Student: The target is a DUF7352 domain-containing protein from Mesorhizobium: MGDKLNTIWKFKLSHEAAQSIKVPREYSFLSIGLDRDDHRCIWLMVNADAPPVQLEIIKVATGDRPVPHLGDYLGTISQDGNIWHYFTGPGHAGNTRTSFHYHTRSNG

The starting design is a 67-residue minibinder: MKFKSKEEALEYVYEKAEFYADMKDEDTLRKMISYVKRRVKKTFKGEEAAEIMAEFLNYLEELRREQ

In silico complex, binder last:
Amino acid sequence: MGDKLNTIWKFKLSHEAAQSIKVPREYSFLSIGLDRDDHRCIWLMVNADAPPVQLEIIKVATGDRPVPHLGDYLGTISQDGNIWHYFTGPGHAGNTRTSFHYHTRSNG
Amino acid sequence: MKFKSKEEALEYVYEKAEFYADMKDEDTLRKMISYVKRRVKKTFKGEEAAEIMAEFLNYLEELRREQ
């Protein structure tokens, strides 16, 4: 229960170039894309019991100059003739979202 | 995982209400609520489980209305 990722939750994203969403502190990125209603969403494997942290998400258009210090690439969404590339923000450098990846070595 | 007391469960559900209050995805909010219900029902039965869930849902609704 405590440090186990035990479910998959979908989080709706705004259309802003930079946003912050509250997610369980212990998470692992799964996918980013459109849901059945064409909402931009991110799916995370999470520990549903974990307290919240802010996950910063940055959208960059093809051809635009990306902001300095982007985090990990999440994926690309094509919608309404636009192509948007999503990244985590720079505030995730020492992130805890990788509790399985960060703490698994070969025996887990 | 079982709660050790009603007080521990109430602290848990109040913290979850504060976390979930600004969730914009209604499908995920329903799953969040369902998860809390499952956690409470592992320890508490009948009237006591219902009381804890009522505290949770009432506080969650109050917080969401303030937005």

How does it sit?

Tutor: All structures and binding effects here are computed, not measured. The binder's Tyr20, Thr28, Lys31 and Met32 gather around target Trp9, while its Phe19 lies against target Lys22, Val23, Pro24 and Pro52. Binder Tyr12, Lys16, Tyr35 and Arg39 hold the target's Asp49 loop, and binder aspartates pair with target Lys10 and Lys22.

Student: Consider K16M/D27E. Binder Lys16 hydrogen-bonds to the backbone of target Ala48, Asp49 and Ala50, and Asp27 pairs with target Lys10. Does this raise, lower or preserve binding?

Tutor: It lowers predicted binding sharply, and no reliable pose emerges. Methionine cannot donate those hydrogen bonds, though the longer acid may also matter.

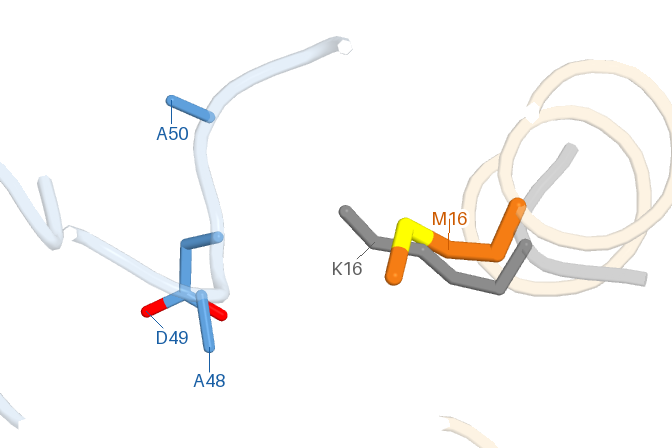
K16M beside target Ala48, Asp49 and Ala50, with the old side chain gray, the new one orange and target residues blue. Only one of the repeated predictions is pictured each time, with dashes for its possible hydrogen bonds; only those that persist from model to model count as bonds in the text.

Student: Binder Asp25 pairs with target Lys10 near target Asp35, and binder Tyr35 hydrogen-bonds to target Asn6 and Asp49. True or false: D25A/Y35F alters binding very little.

Tutor: False; modelled binding deteriorates badly, with no settled placement. Losing the carboxylate, the hydroxyl or both could be responsible.

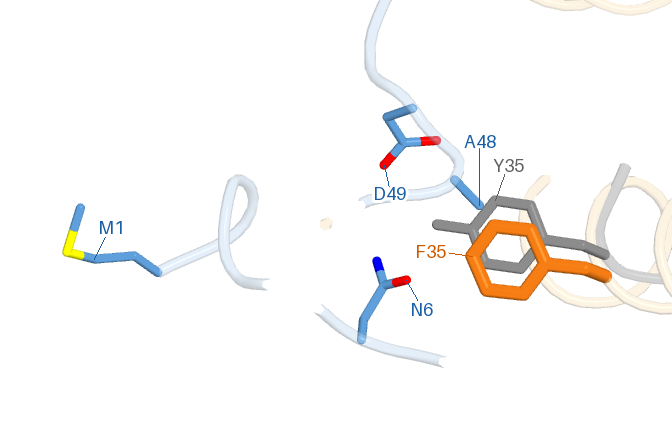
Y35F with target Asn6, Ala48 and Asp49.

Student: True or false: with F19Y, at the ring touching target Val23, Pro24 and Pro52, the design no longer binds as well as the incumbent, our best so far.

Tutor: True, it is predicted to bind far less well. Its pose is uncertain, but this largely nonpolar patch may have no place for a hydroxyl.

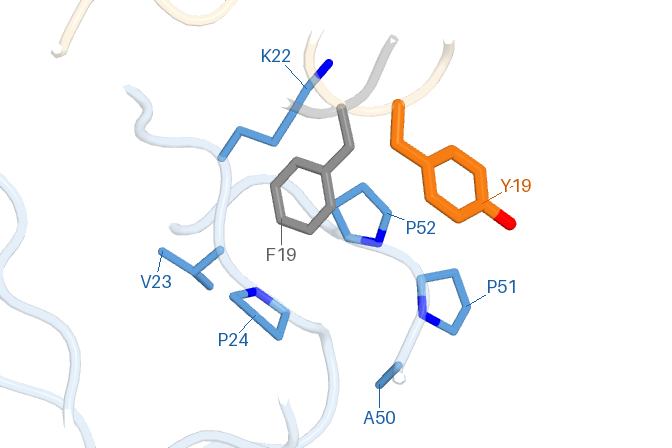
F19Y among target Lys22, Val23, Pro24 and Pro52.

Student: Binder Glu18 bonds through its backbone to target Lys22, while binder Lys42 has no lasting contact. Is E18R/K42M a gain or a loss?

Tutor: Seemingly a large loss, with no dependable modelled pose. Arginine could keep a backbone bond, so perhaps the trouble is positive charge near the target lysine, though neither change is tested alone.

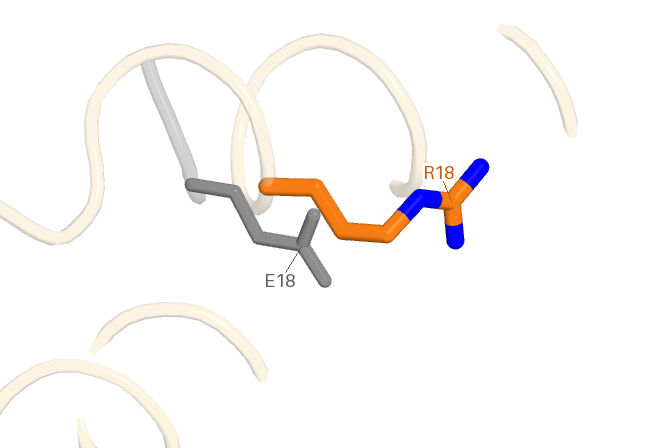
E18R, with no target residue near enough to draw.

Student: Consider D22N/K31Y. Binder Asp22 forms a salt bridge with target Lys22, and Lys31 leans on target Trp9. Does binding rise, fall or hold?

Tutor: It falls steeply in the prediction, leaving the pose unresolved. Neutralizing the acid or crowding the tryptophan could each explain it.

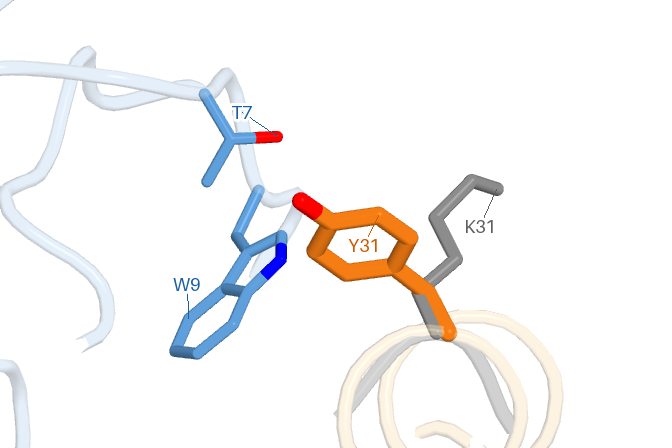
K31Y laid onto the earlier pose, near target Thr7 and Trp9.

Student: Binder Met1 has no stable contact, and Met32 rests against target Trp9. True or false: M1R/M32L makes little difference.

Tutor: False; computed binding is much worse, with no clear docking. Branched leucine may fit the ring less well than flexible methionine, although the arginine cannot be excluded.

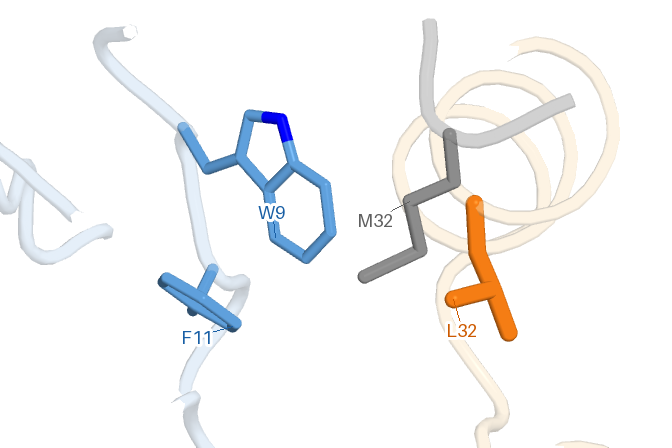
M32L beside target Trp9 and Phe11.

Student: Binder Tyr20 touches target Trp9, and binder Lys37 has no steady partner. True or false: Y20F/K37R binds less well than the incumbent.

Tutor: False; it is predicted to bind better and becomes the incumbent. Phe20 still meets target Trp9, and Arg37 gains no lasting contact. Shedding the hydroxyl may make the ring easier to bury, but the contacts don't explain the gain.

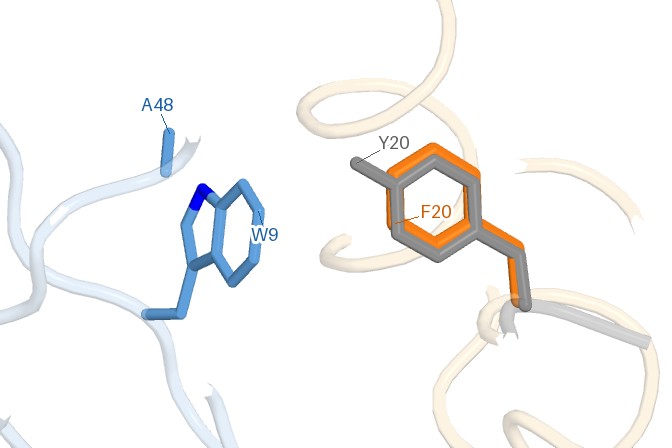
Y20F with target Trp9 and Ala48.

Student: Is F20W, enlarging that ring against target Trp9, a gain or a loss?

Tutor: A large predicted loss. Trp20 additionally reaches target Lys22, Val23, Pro24 and Pro52, but binder Lys16 loses its bonds to target Ala48 and Ala50, and binder Glu18 its bond to target Lys22. In this setting, the extra packing apparently costs more than it returns.

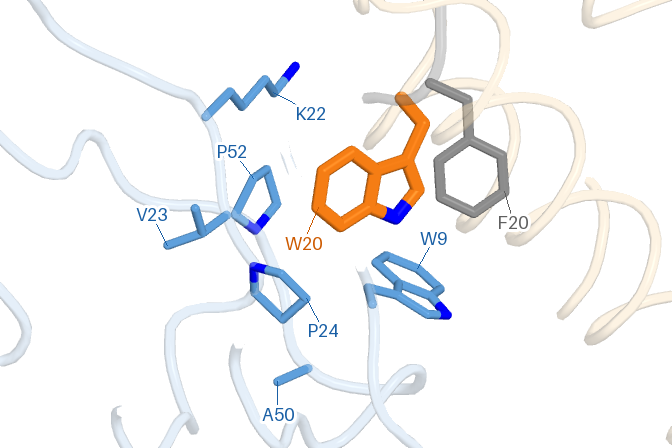
F20W among target Trp9, Lys22, Val23, Pro24 and Pro52.

Student: Consider F20R/K24R. Binder Phe20 contacts target Trp9, and Lys24 only grazes target Lys12. Is binding raised, lowered or preserved?

Tutor: Greatly lowered, by prediction, with no trustworthy pose. Putting a charge in the aromatic ring's place seems likelier to be the cause than the conservative loop change.

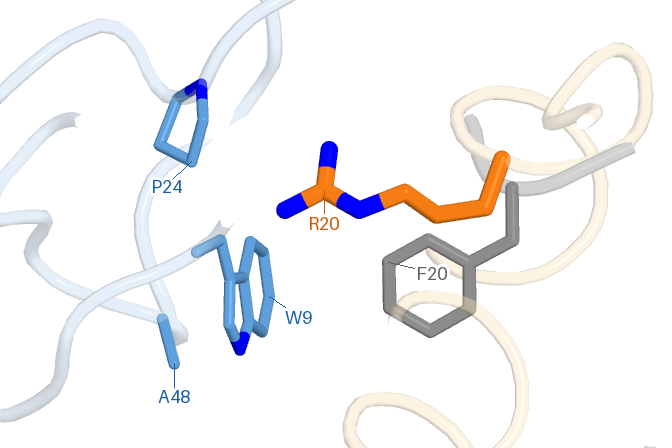
F20R laid onto the earlier pose, near target Trp9, Pro24 and Ala48.

Student: Binder Tyr35 lies against target Ala48 and Asp49, bonding to the latter and to target Asn6. True or false: Y35N hardly affects binding.

Tutor: False; expected binding drops a long way, and no firm pose remains. Asparagine is polar but probably too short to replace either the bonds or the packing.

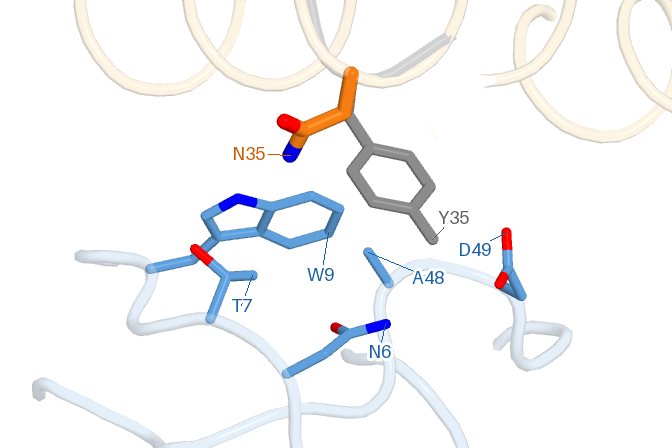
Y35N laid onto the earlier pose, near target Asn6, Ala48 and Asp49.

Student: Binder Lys16 bonds to the target backbone from Ala48 to Ala50. True or false: with K16R, binding falls short of the incumbent's.

Tutor: False; predicted binding improves, and the change is kept. Arg16 bonds to the backbone of target Ala48 and Ala50, and binder Lys24 settles against target Lys12. Position 16 loses touch with target Asp49, so the benefit may lie in how the broad guanidinium group meets the carbonyls.

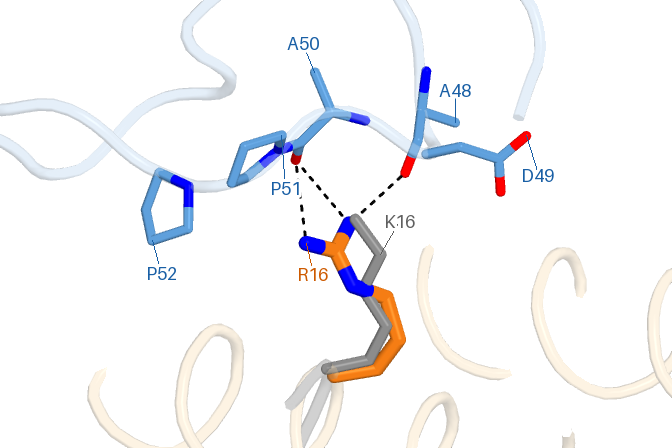
K16R beside the target loop around Ala48, Asp49 and Ala50.

Student: Binder Phe19 covers the patch around target Pro24, and Met32 touches target Trp9. Is F19Y/M32L a gain or a loss?

Tutor: Seemingly a heavy loss, with no convincing modelled pose. F19Y was damaging alone, so its hydroxyl may suffice to explain this.

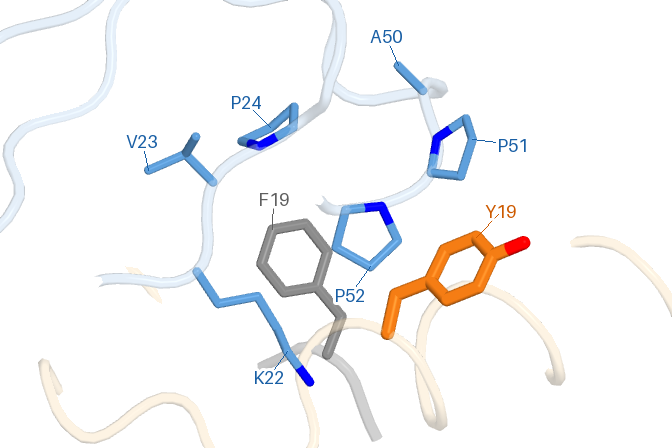
F19Y near target Val23, Pro24, Pro51 and Pro52.

Student: Consider F20V/T28R. Both old residues touch target Trp9, and Thr28 also bonds to the backbone of target Lys10. Does binding rise, fall or hold?

Tutor: Computed binding falls far. Val20 has no lasting contact, and Arg28 lies against target Trp9 and Phe11 without the backbone bond. Valine is probably too small, and arginine poorly shaped to bond with that strand.

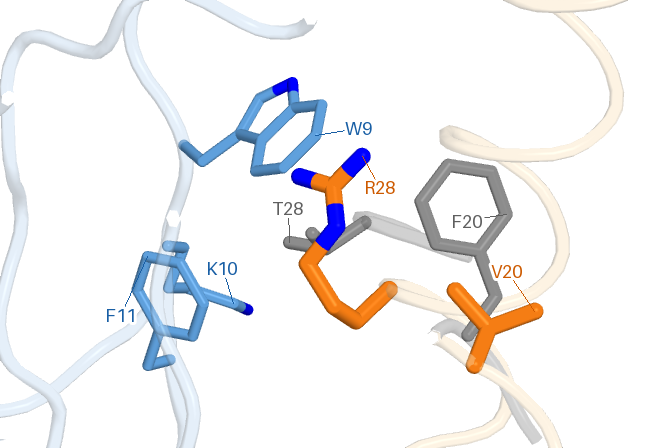
F20V/T28R with target Trp9, Lys10 and Phe11.

Student: Binder Asp25 pairs with target Lys10, and Met32 adjoins target Trp9. True or false: D25N/M32R leaves binding much the same.

Tutor: False; predicted binding deteriorates severely, without a definite pose. Both changes make the binder more positive, which may suit this lysine-bearing strand poorly.

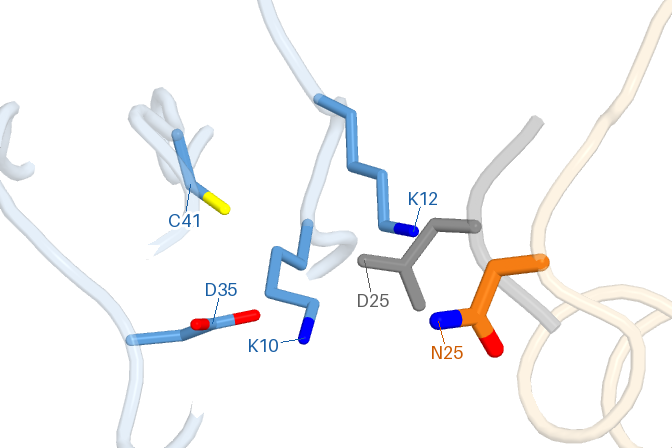
D25N near target Lys10, Lys12 and Asp35.

Student: Binder Arg16 holds the backbone of target Ala48 and Ala50, while binder Arg37 has no regular contact. True or false: R16K/R37K binds less well than the incumbent.

Tutor: True, modelled binding is weaker. Lys16 recovers its earlier contacts, including target Asp49. The result fits the advantage K16R showed alone, though position 37 may contribute.

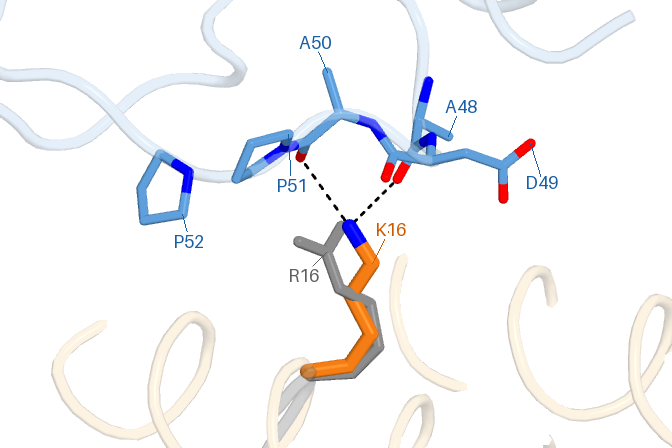
R16K beside target Ala48, Asp49 and Ala50.

Student: Binder Phe19 sits against target Val23, Pro24 and Pro52, while Lys31 now just brushes target Trp9. Is F19E/K31Y a gain or a loss?

Tutor: A major predicted loss, with the placement in doubt. A carboxylate probably suits that nonpolar patch badly, but K31Y also appeared in an earlier losing mutant.

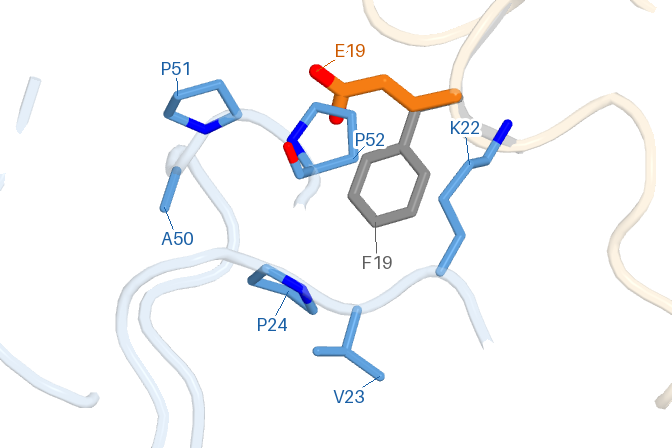
F19E laid onto the earlier pose, near target Lys22, Val23, Pro24 and Pro52.

Student: Consider F20W/K31Q. Binder Phe20 presses on target Trp9, which binder Lys31 only skims. Does this raise, lower or preserve binding?

Tutor: It raises predicted binding, and both changes are kept. The pose shifts, with Trp20 spanning target Trp9, Lys22, Val23, Pro24 and Pro52. Gln31 lies against target Trp9 and Lys10 and bonds to the latter's backbone, while binder Arg16 trades its backbone bond with target Ala50 for one with Asp49.

F20W alone fared badly, but that mutant had lysines at 16 and 31. Gln31, Arg16 or both may supply hydrogen bonds that let the binder accommodate the larger ring.

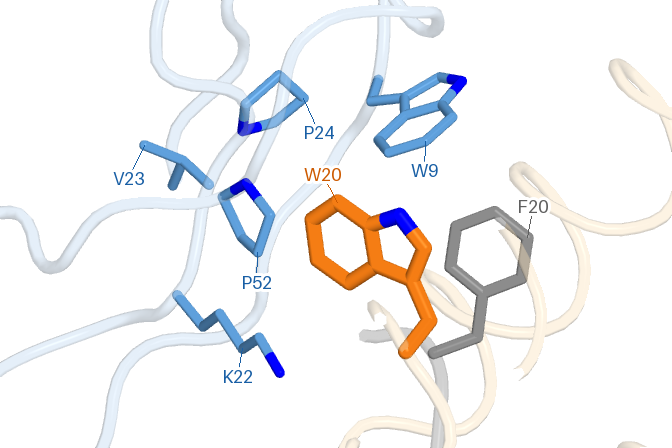
F20W with target Trp9, Lys22, Val23, Pro24 and Pro52.

Student: True or false: W20Y/Q31Y, replacing that broad ring contact and the bond to target Lys10, alters binding very little.

Tutor: False; computed binding is far worse. The pose shifts again, Tyr20 touches only target Trp9, and Tyr31 scarcely reaches it. Losing both the wide packing and the backbone bond is the likely reason.

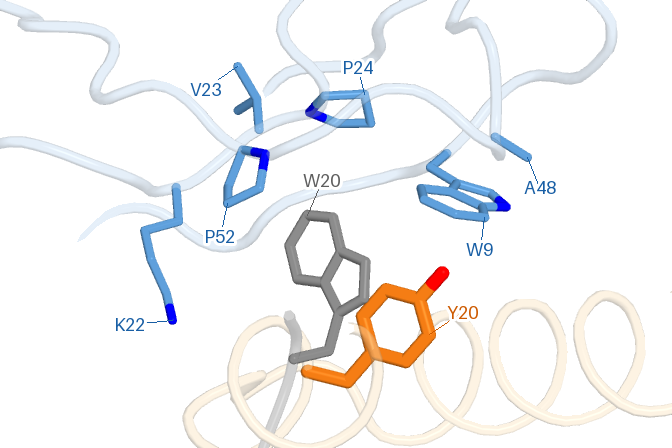
W20Y among target Trp9, Lys22, Val23, Pro24 and Pro52.

Student: Which design is best overall?

Tutor: The one carrying K16R/Y20W/K31Q/K37R relative to the start. It is predicted to bind far better, and its interface is modelled with confidence: MKFKSKEEALEYVYERAEFWADMKDEDTLRQMISYVRRRVKKTFKGEEAAEIMAEFLNYLEELRREQ

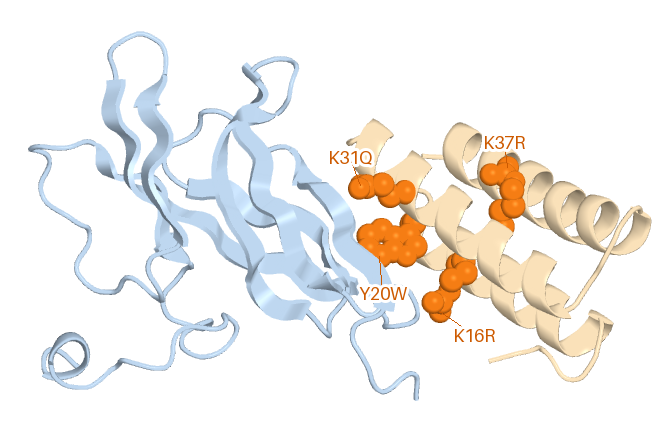
The final complex, with the target pale blue, the binder pale orange and side chains that differ from the start as orange spheres.

Student: What does this target want from a binder?

Tutor: The predictions favor nonpolar packing bordered by hydrogen bonds. On the binder's first helix, that means Phe19 against target Pro51 and Pro52, and an aromatic at 20 against target Trp9, with tryptophan favored when Arg16 and Gln31 accompany it. On the second helix, Thr28, Gln31 and Met32 surround target Trp9, the glutamine also bonding to the strand's backbone.

The target's Asp49 loop is best served by long hydrogen-bond donors: binder Arg16 and Tyr35, along with Tyr12 and Arg39, which were never varied. Binder aspartates at 22, 25 and 27 meet the target's lysines.

The predictions disfavor a hydroxyl at 19 and a short side chain at 35. On the less certain evidence of paired changes, they also disfavor charge at 19, 20 or 32, valine at 20, tyrosine at 31 and removing the interface acids.